Designing a nanobody against an HTH merR-type domain-containing protein

The target, an HTH merR-type domain-containing protein from unclassified Candidatus Pelagibacter, possibly one domain of it: MNKKKKAFKTVGEVCQILGLIDNTTGRNKTYLLRFWEKKFKQAKCSVVYNGRRYYSDDNIKVLHTIKSLLNDEGLTLNKVKMLLNEKKTKTEVDSKNDKYINHEQLKKIKKIISEIKNIL

The starting nanobody, numbered sequentially along the chain: QVKLEESGGGSVQAGGSLRLSCAASGHIFGFFYMGWFRQVPGKEREGVARINLFLGTTWYADSVRDRFTISQDNAKNTVYLQMNSLKLEDTAIYYCTLSNTGNLTTPGGYRVWGQGTQVTVSS

Here is the predicted structure of the unmutated complex.
């Protein structure tokens, strides 16, 4: 049984789940979530209730993907925006730039982004 | 509440191979990284390999790139570290870890450690 009727998460809970925590103060980096919402239309919440934002598991998957592309894979904000916004992901890749990016990992990223777009 | 169970360590001659396994149990879902650190007594732990469980993307330390391969079996909540062409300097205690951050070298966020498994490479 899926017990999480409270499957939606607050901004603070999303920060905890994604590890968006200041290592010195222990405070949630909620400003990063607001920044990503401005930069990426896909970085949205599902529900606003009494002025508070609530995120579904699918919203959090998208936010995790954005965080990973920026922090782990070192992509620029504009590159991540392009990947998220492109409806028909071209398999053609700029070969010069891709020399310094793992080609197999880029293929995996594009596939997952396509699957996330289907959640929307 | 997440527990990590490691297996696969042991002794091998240089040039040989070993495969480490790390099985996660408990409530793990969707948003985590798994990987290995290793530690030689008297030195700090160093990151070895990591996999993003959702994206499937991987990271490797330069010292092990092209020799080690991390992979996952989502049906079993298990990751594997295939270690080929082992060298004497690969001798260490290998610790499996699960985290909600991709940075294997700095503290922060949620992190769970396995008990560690000894890998010994001899000539």
């Amino acid at each position: 049984m899926n017990k999480k009727k409270k499957a939606f998460k607050t901004v603070g809970e999303v920060c905890q789940i994604l590890g968006l925590i200041d290592n010195t103060t222990g405070r949630n980096k909620t400003y990063l979530l607001r920044f990503w919402e401005k930069k990426f239309k896909q970085a949205k919440c599902s529900v606003v209730y009494n002025g508070r934002r609530y995120y579904s598991d699918d919203n959090i998957k998208v936010l995790h993907t954005i965080k990973s592309l920026l922090n782990d894979e070192g992509l620029t904000l504009n590159k991540v925006k392009m990947l998220l916004n492109e409806k028909k992901t071209k398999t053609e890749v700029d070969s010069k730039n891709d020399k310094y990016i793992n080609h197999e990992q880029l293929k995996k990223i594009k596939k997952i982004i396509s699957e996330i777009k289907n959640i929307l | 509440q997440v527990k990590l169970e490691e297996s696969g360590g042991g002794s091998v001659q240089a040039g040989g191979s070993l495969r480490l396994s790390c099985a996660a149990s408990g409530h793990i879902f969707g948003f985590f990284y798994m990987g290995w650190f290793r530690q030689v007594p008297g030195k700090e732990r160093e990151g070895v390999a990591r996999i993003n469980l959702f994206l499937g993307t991987t990271w490797y330390a330069d010292s092990v790139r092209d020799r080690f391969t991390i992979s996952q079996d989502n049906a079993k909540n298990t990751v594997y570290l295939q270690m080929n062409s082992l060298k004497l300097e690969d001798t260490a205690i290998y610790y499996c870890t699960l985290s909600n951050t991709g940075n294997l070298t700095t503290p922060g966020g949620y992190r769970v450690w396995g008990q560690g498994t000894q890998v010994t490479v001899s000539s």

Nothing here is measured: every structure and outcome comes from a structure prediction model.

What verdict would you give F31H, G56Q and N100Y together, against the starting design? Very unfavourable; predicted binding falls sharply. In the starting design, the first template, CDR1's F31 rests against the target's I17, I60, K61 and H64, CDR3's N100 hydrogen-bonds with target Q16 and K67, and CDR2's G56 has no lasting contact. The candidate finds no reliable placement, and no single replacement can be blamed.

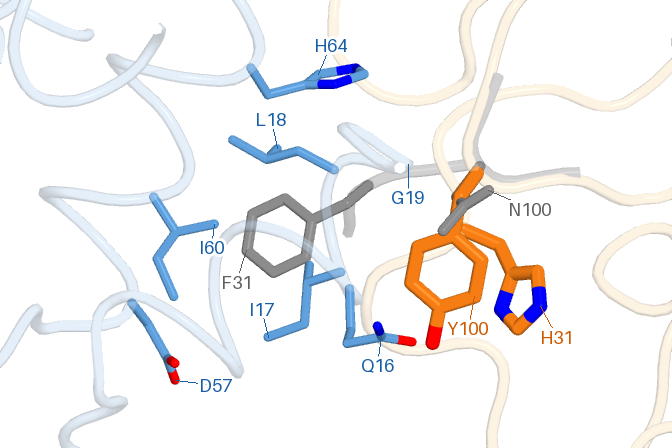
N100Y and F31H, overlaid on the earlier pose near target Q16, I17, I60 and H64, with old side chains gray, new ones orange and target residues blue. Here and below, any dashes link polar atoms that lie close in one sampled model; the text goes by what most predictions agree on, which may be fewer bonds.

Is the candidate with F31Y, R50H and F54P a stronger or weaker binder than the template? Neither; it is predicted to be about on par. The nanobody shifts, and Y31 loses the phenylalanine's contacts. In CDR2, H50 gives up a marginal touch on target D72, while P54 keeps target K61 but loses H64. Binder F29 now meets target D57 and I60, and binder F32 meets I17, perhaps compensating. The template stays.

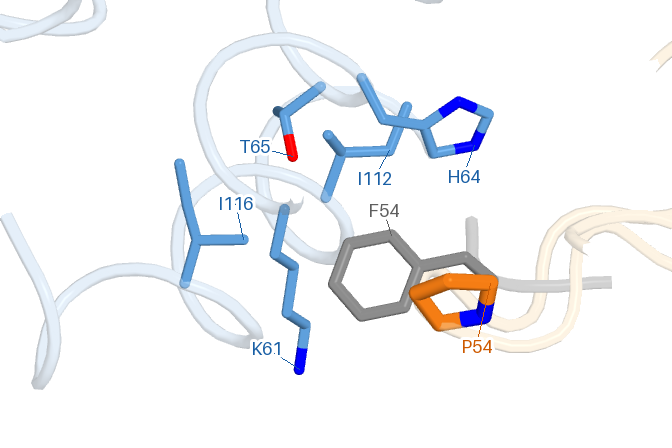
F54P beside target K61, H64, T65, I112 and I116.

Does L55I bring about stronger binding than the template's? No, predicted binding weakens greatly. CDR2's L55 lies against I112 on a target helix, and with isoleucine the model cannot settle on a pose. Both side chains are hydrophobic and equal in size, so branching next to the backbone may be what fits poorly.

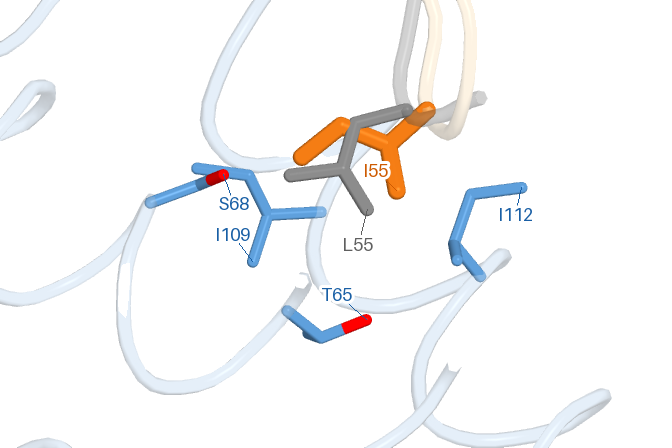
L55I, overlaid on the earlier pose near target T65, S68 and I112.

How would you judge N52E for binding? Very unfavourable; computed binding drops steeply. CDR2's N52 hydrogen-bonds to the target's H64 and S68, and the candidate has no dependable pose. Glutamate is probably too long for this spot, and it would bring negative charge near target D72.

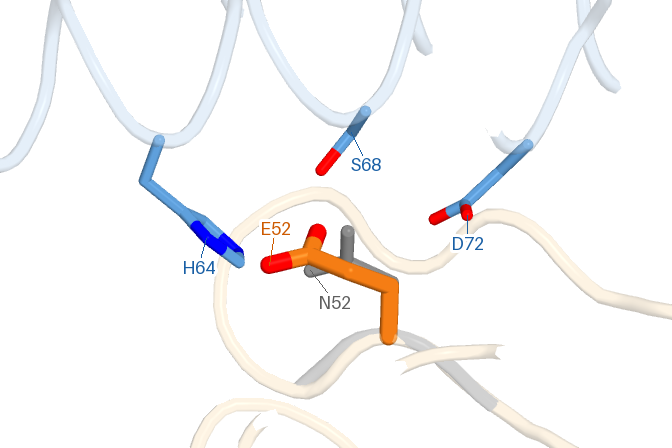
N52E, overlaid on the earlier pose near target H64, S68 and D72.

Is the N100G candidate stronger or weaker than the template? Much weaker, in the prediction. Glycine removes the amide that bonds to the backbone of target Q16, and it may loosen the stretch of CDR3 whose own backbone bonds to target K67. No convincing complex emerges.

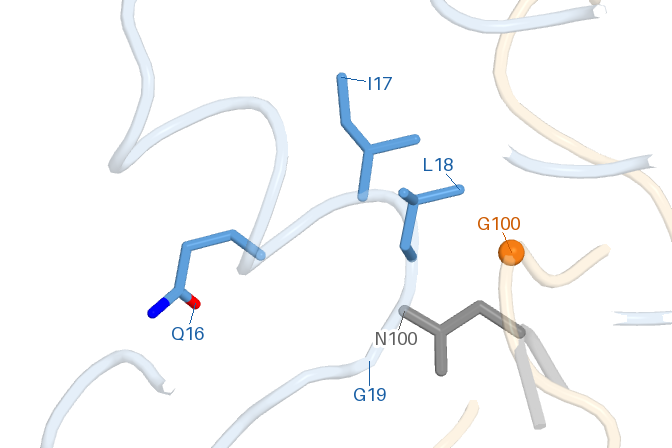
N100G near target Q16, I17, L18 and G19.

Does T58W strengthen binding? Yes, stronger binding is predicted. CDR2's T58 has no regular partner, whereas W58 lies against the target's N102 and Q105 and makes a backbone hydrogen bond to Q105. The broad ring seems to reach surface that threonine cannot. Binder N100 also gains target L18, though binder N52 loses its bond to H64. This candidate becomes the template.

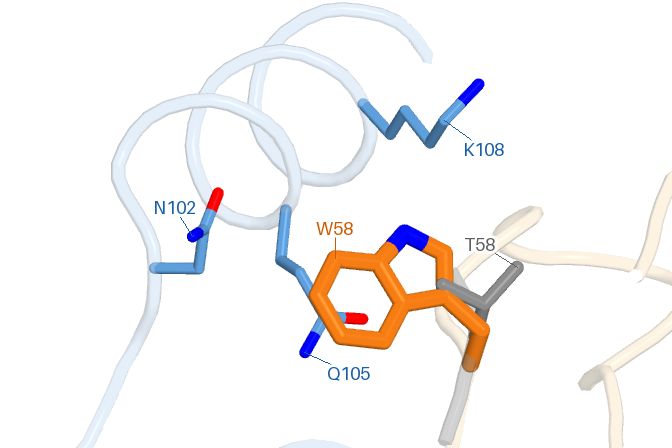
T58W beside target N102, Q105 and K108.

What is the verdict on G30F? Favourable; predicted binding goes up. Neither glycine nor phenylalanine at this CDR1 position holds a consistent contact, and binder N100 loses target L18, so the contacts do not explain the gain. Replacing a flexible glycine may steady the loop. G30F joins T58W in the template.

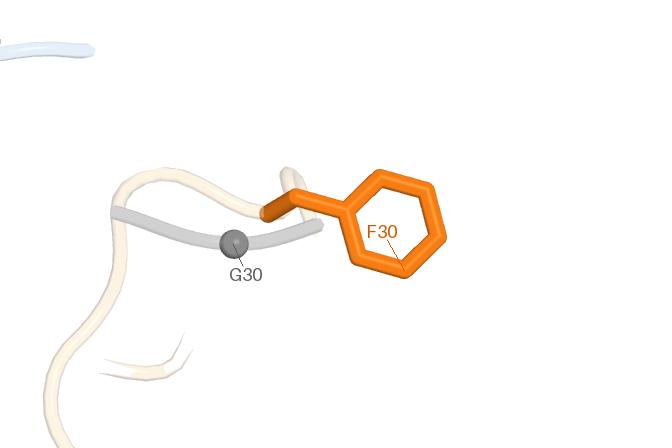
G30F, with no target residue close enough to draw.

Is the G109M candidate a stronger or weaker binder? Weaker, according to the model. CDR3's G109 only grazes the target's I21 and N23. Methionine presses against target Q16 and I21, but binder F31 loses target I17. Added bulk here may disturb the neighbouring fit, and the template keeps glycine.

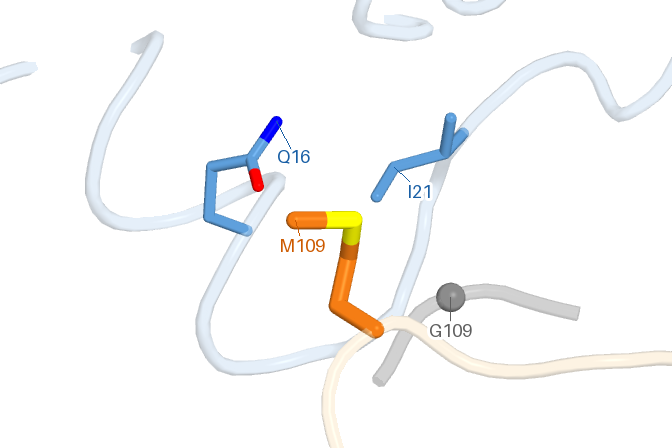
G109M beside target Q16 and I21.

Does F54P alone bring about stronger binding? No, modelled binding weakens sharply. The binder's F54 spans target K61, H64 and I116, while the small proline ring keeps only H64. Binder F29, F30 and F32 gain contacts, but F31 loses target I17 and H64, and N100 its bond to K67. Proline's earlier tolerance may have depended on its companion replacements or on the different template.

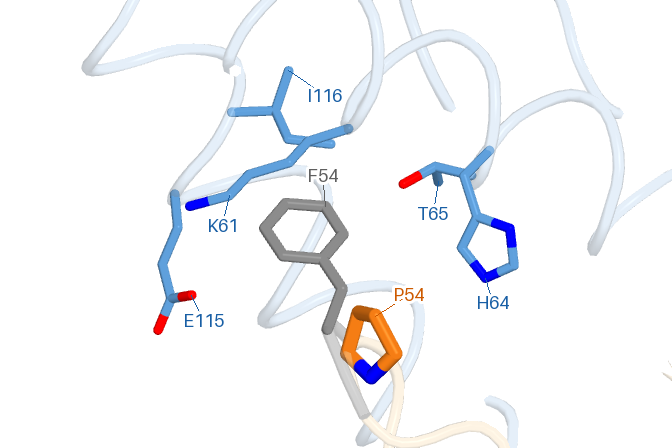
F54P beside target K61, H64 and I116.

What verdict does N52L earn? Very unfavourable; predicted binding goes far down. In this template, binder N52 again hydrogen-bonds to target H64. Leucine is similar in size but cannot make that bond, and no trustworthy pose results. Together with N52E, this suggests that the position needs a side chain both short and polar.

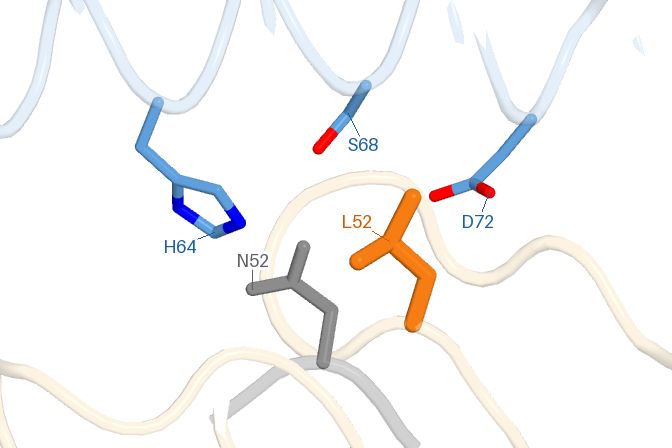
N52L near target H64, S68 and D72.

Is the candidate with only F31Y stronger or weaker? Neither; the prediction is roughly level. Tyrosine again gives up the contacts with target I17, I60, K61 and H64. Binder F30 takes over I17, F32 takes H64 and L55 gains T65, while F54 loses H64 and N100 its bond to K67. Neighbouring rings can apparently stand in for one another. The template is unchanged.

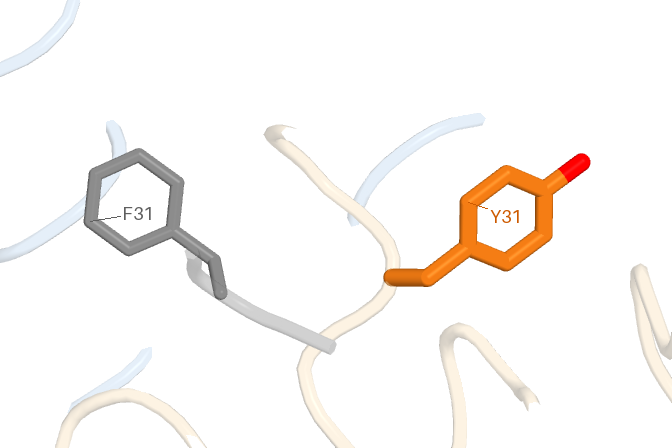
F31Y, with the old binder overlaid on the new pose and no target residue close enough to draw.

Do F31V, L55Y and N100L together strengthen binding? No, it is expected to weaken greatly. Valine shrinks the binder's ring at 31, tyrosine enlarges the leucine lying against target H64 and I112, and leucine removes the amide that bonds to target Q16. The model finds no reliable arrangement, and the three effects cannot be separated.

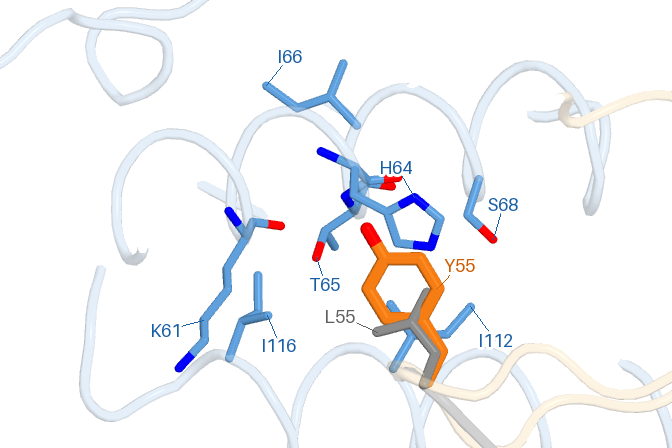
L55Y, overlaid on the earlier pose near target H64, T65 and I112.

What verdict would you give L104G, T106N and R111L together? Favourable; computed binding rises. None of these CDR3 positions keeps hold of the target before or after, so the effect is presumably indirect, perhaps through loop shape. The nanobody shifts: its F29 gains target D57 and K61 and its F30 gains K9, while F31 leaves I17 and H64, and F54 leaves H64. All three replacements enter the template, with no way to credit one.

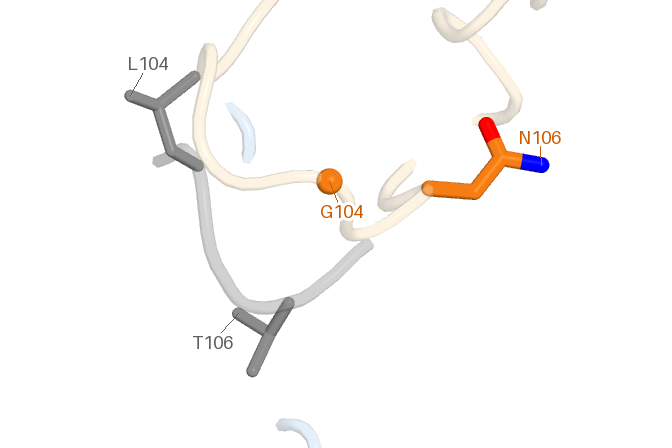
T106N and L104G, with the old binder overlaid on the new pose and no target residue close enough to draw.

Is the F30W candidate a stronger or weaker binder? Neither; it is predicted to match the template. Binder F30 now sits against target K9, I17 and I60. Tryptophan keeps both isoleucines and trades K9 for D57, suggesting that either ring can cover this hydrophobic patch. Phenylalanine stays.

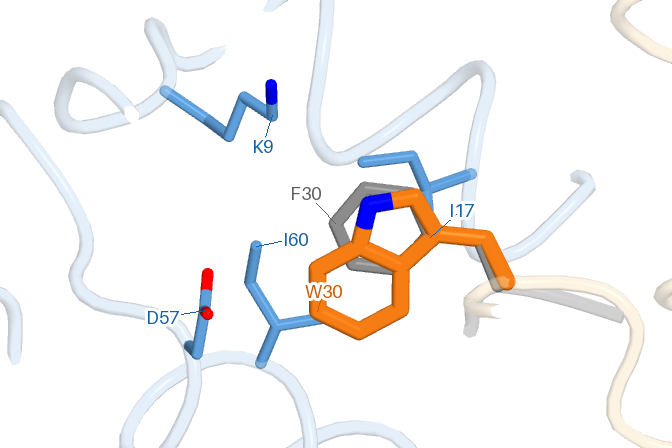
F30W beside target K9, I17, D57 and I60.

Do F30L, F32M and G108A bring about stronger binding? No, predicted binding is far weaker. The candidate removes two CDR1 rings, F30 on target K9, I17 and I60, and F32 on target I17, L18 and H64. It also adds a methyl group where CDR3 brushes target Q16 and I21. No clear pose remains; lost aromatic coverage is a plausible cause, but the alanine may contribute.

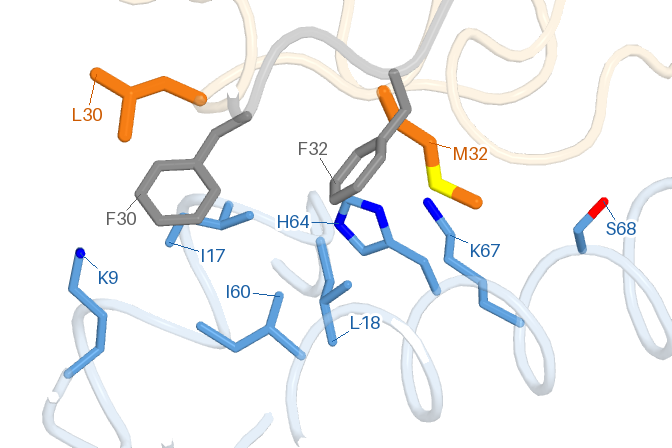
F32M and F30L near target K9, I17, L18, I60 and H64.

How would you judge F31L, N52D and F54Y together? Very unfavourable; modelled binding falls a long way. Binder position 31 has no lasting contact either way. D52 keeps the bond to target H64 but puts negative charge near target D72. Y54 keeps target K61 and trades E115 and I116 for H64. The nanobody shifts, and its F29 and F30 lose target D57, K61 and K9. Charge repulsion may matter, though it is not isolated here.

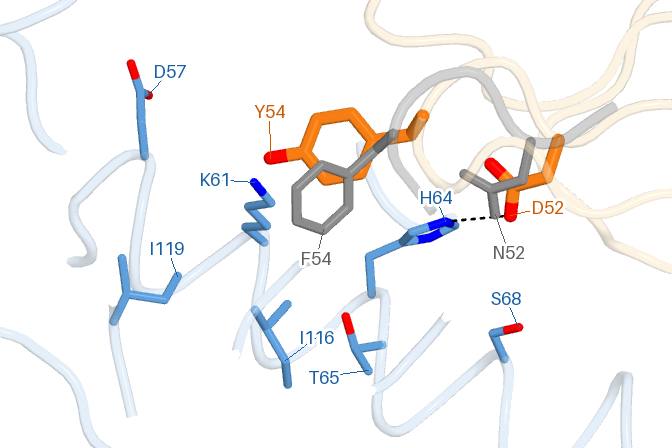
F54Y and N52D near target K61, H64, S68 and I116.

Is the Y33T candidate stronger or weaker than the template? Much weaker, by prediction. CDR1's Y33 lays its ring against target H64 and hydrogen-bonds to target D72. Threonine also has a hydroxyl but is probably too short for either job, and the model cannot place the candidate with any certainty.

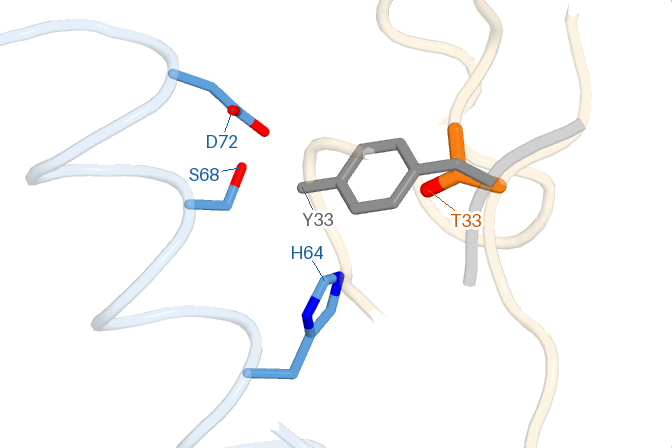
Y33T, overlaid on the earlier pose near target H64, S68 and D72.

Which design comes out best? The template carrying T58W, G30F, L104G, T106N and R111L. It is predicted to bind far better than the start, with a confidently modelled interface.

Its sequence: QVKLEESGGGSVQAGGSLRLSCAASGHIFFFFYMGWFRQVPGKEREGVARINLFLGTWWYADSVRDRFTISQDNAKNTVYLQMNSLKLEDTAIYYCTLSNTGNGTNPGGYLVWGQGTQVTVSS

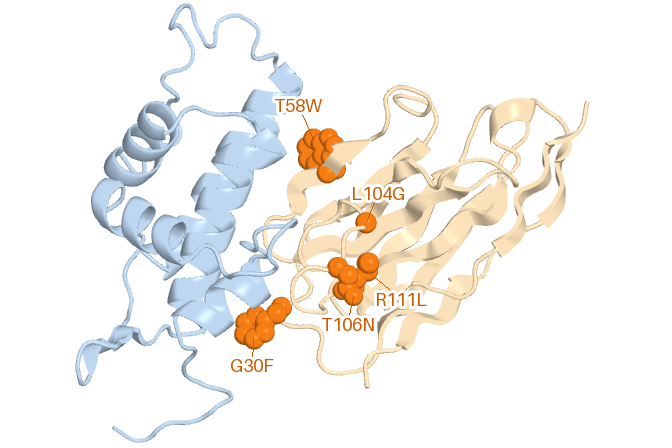
The whole final complex, with the target pale blue, the binder pale orange and side chains that differ from the start as orange spheres.

What does this target want from a binder? The predictions favor aromatic CDR1 side chains across its helices: binder F29 on target D57 and K61, phenylalanine or tryptophan at 30 on I17 and I60, and F32 on I17, L18 and H64. Binder position 31 ends without a consistent contact. Polar anchors matter too, with binder Y33 bonding to target D72, N52 to H64, and N100 to the backbone of Q16 and I17.

In CDR2 they favor large hydrophobic side chains: binder F54 on target K61, E115 and I116, L55 on T65, I112 and E115, and W58, which ends up against E104 and K108. Framework R65 adds a salt bridge to target E104, while CDR3's P107 and Y110 cover the target around Q16, I17, G19 and I21.

The predictions argue against shortening binder Y33 or N100, a long acidic or nonpolar residue at 52, isoleucine at 55, methionine at 109 and, in most circumstances seen at best without benefit, proline at 54. Binder positions with no direct contact remain worth varying, since the predicted gains all begin at such positions.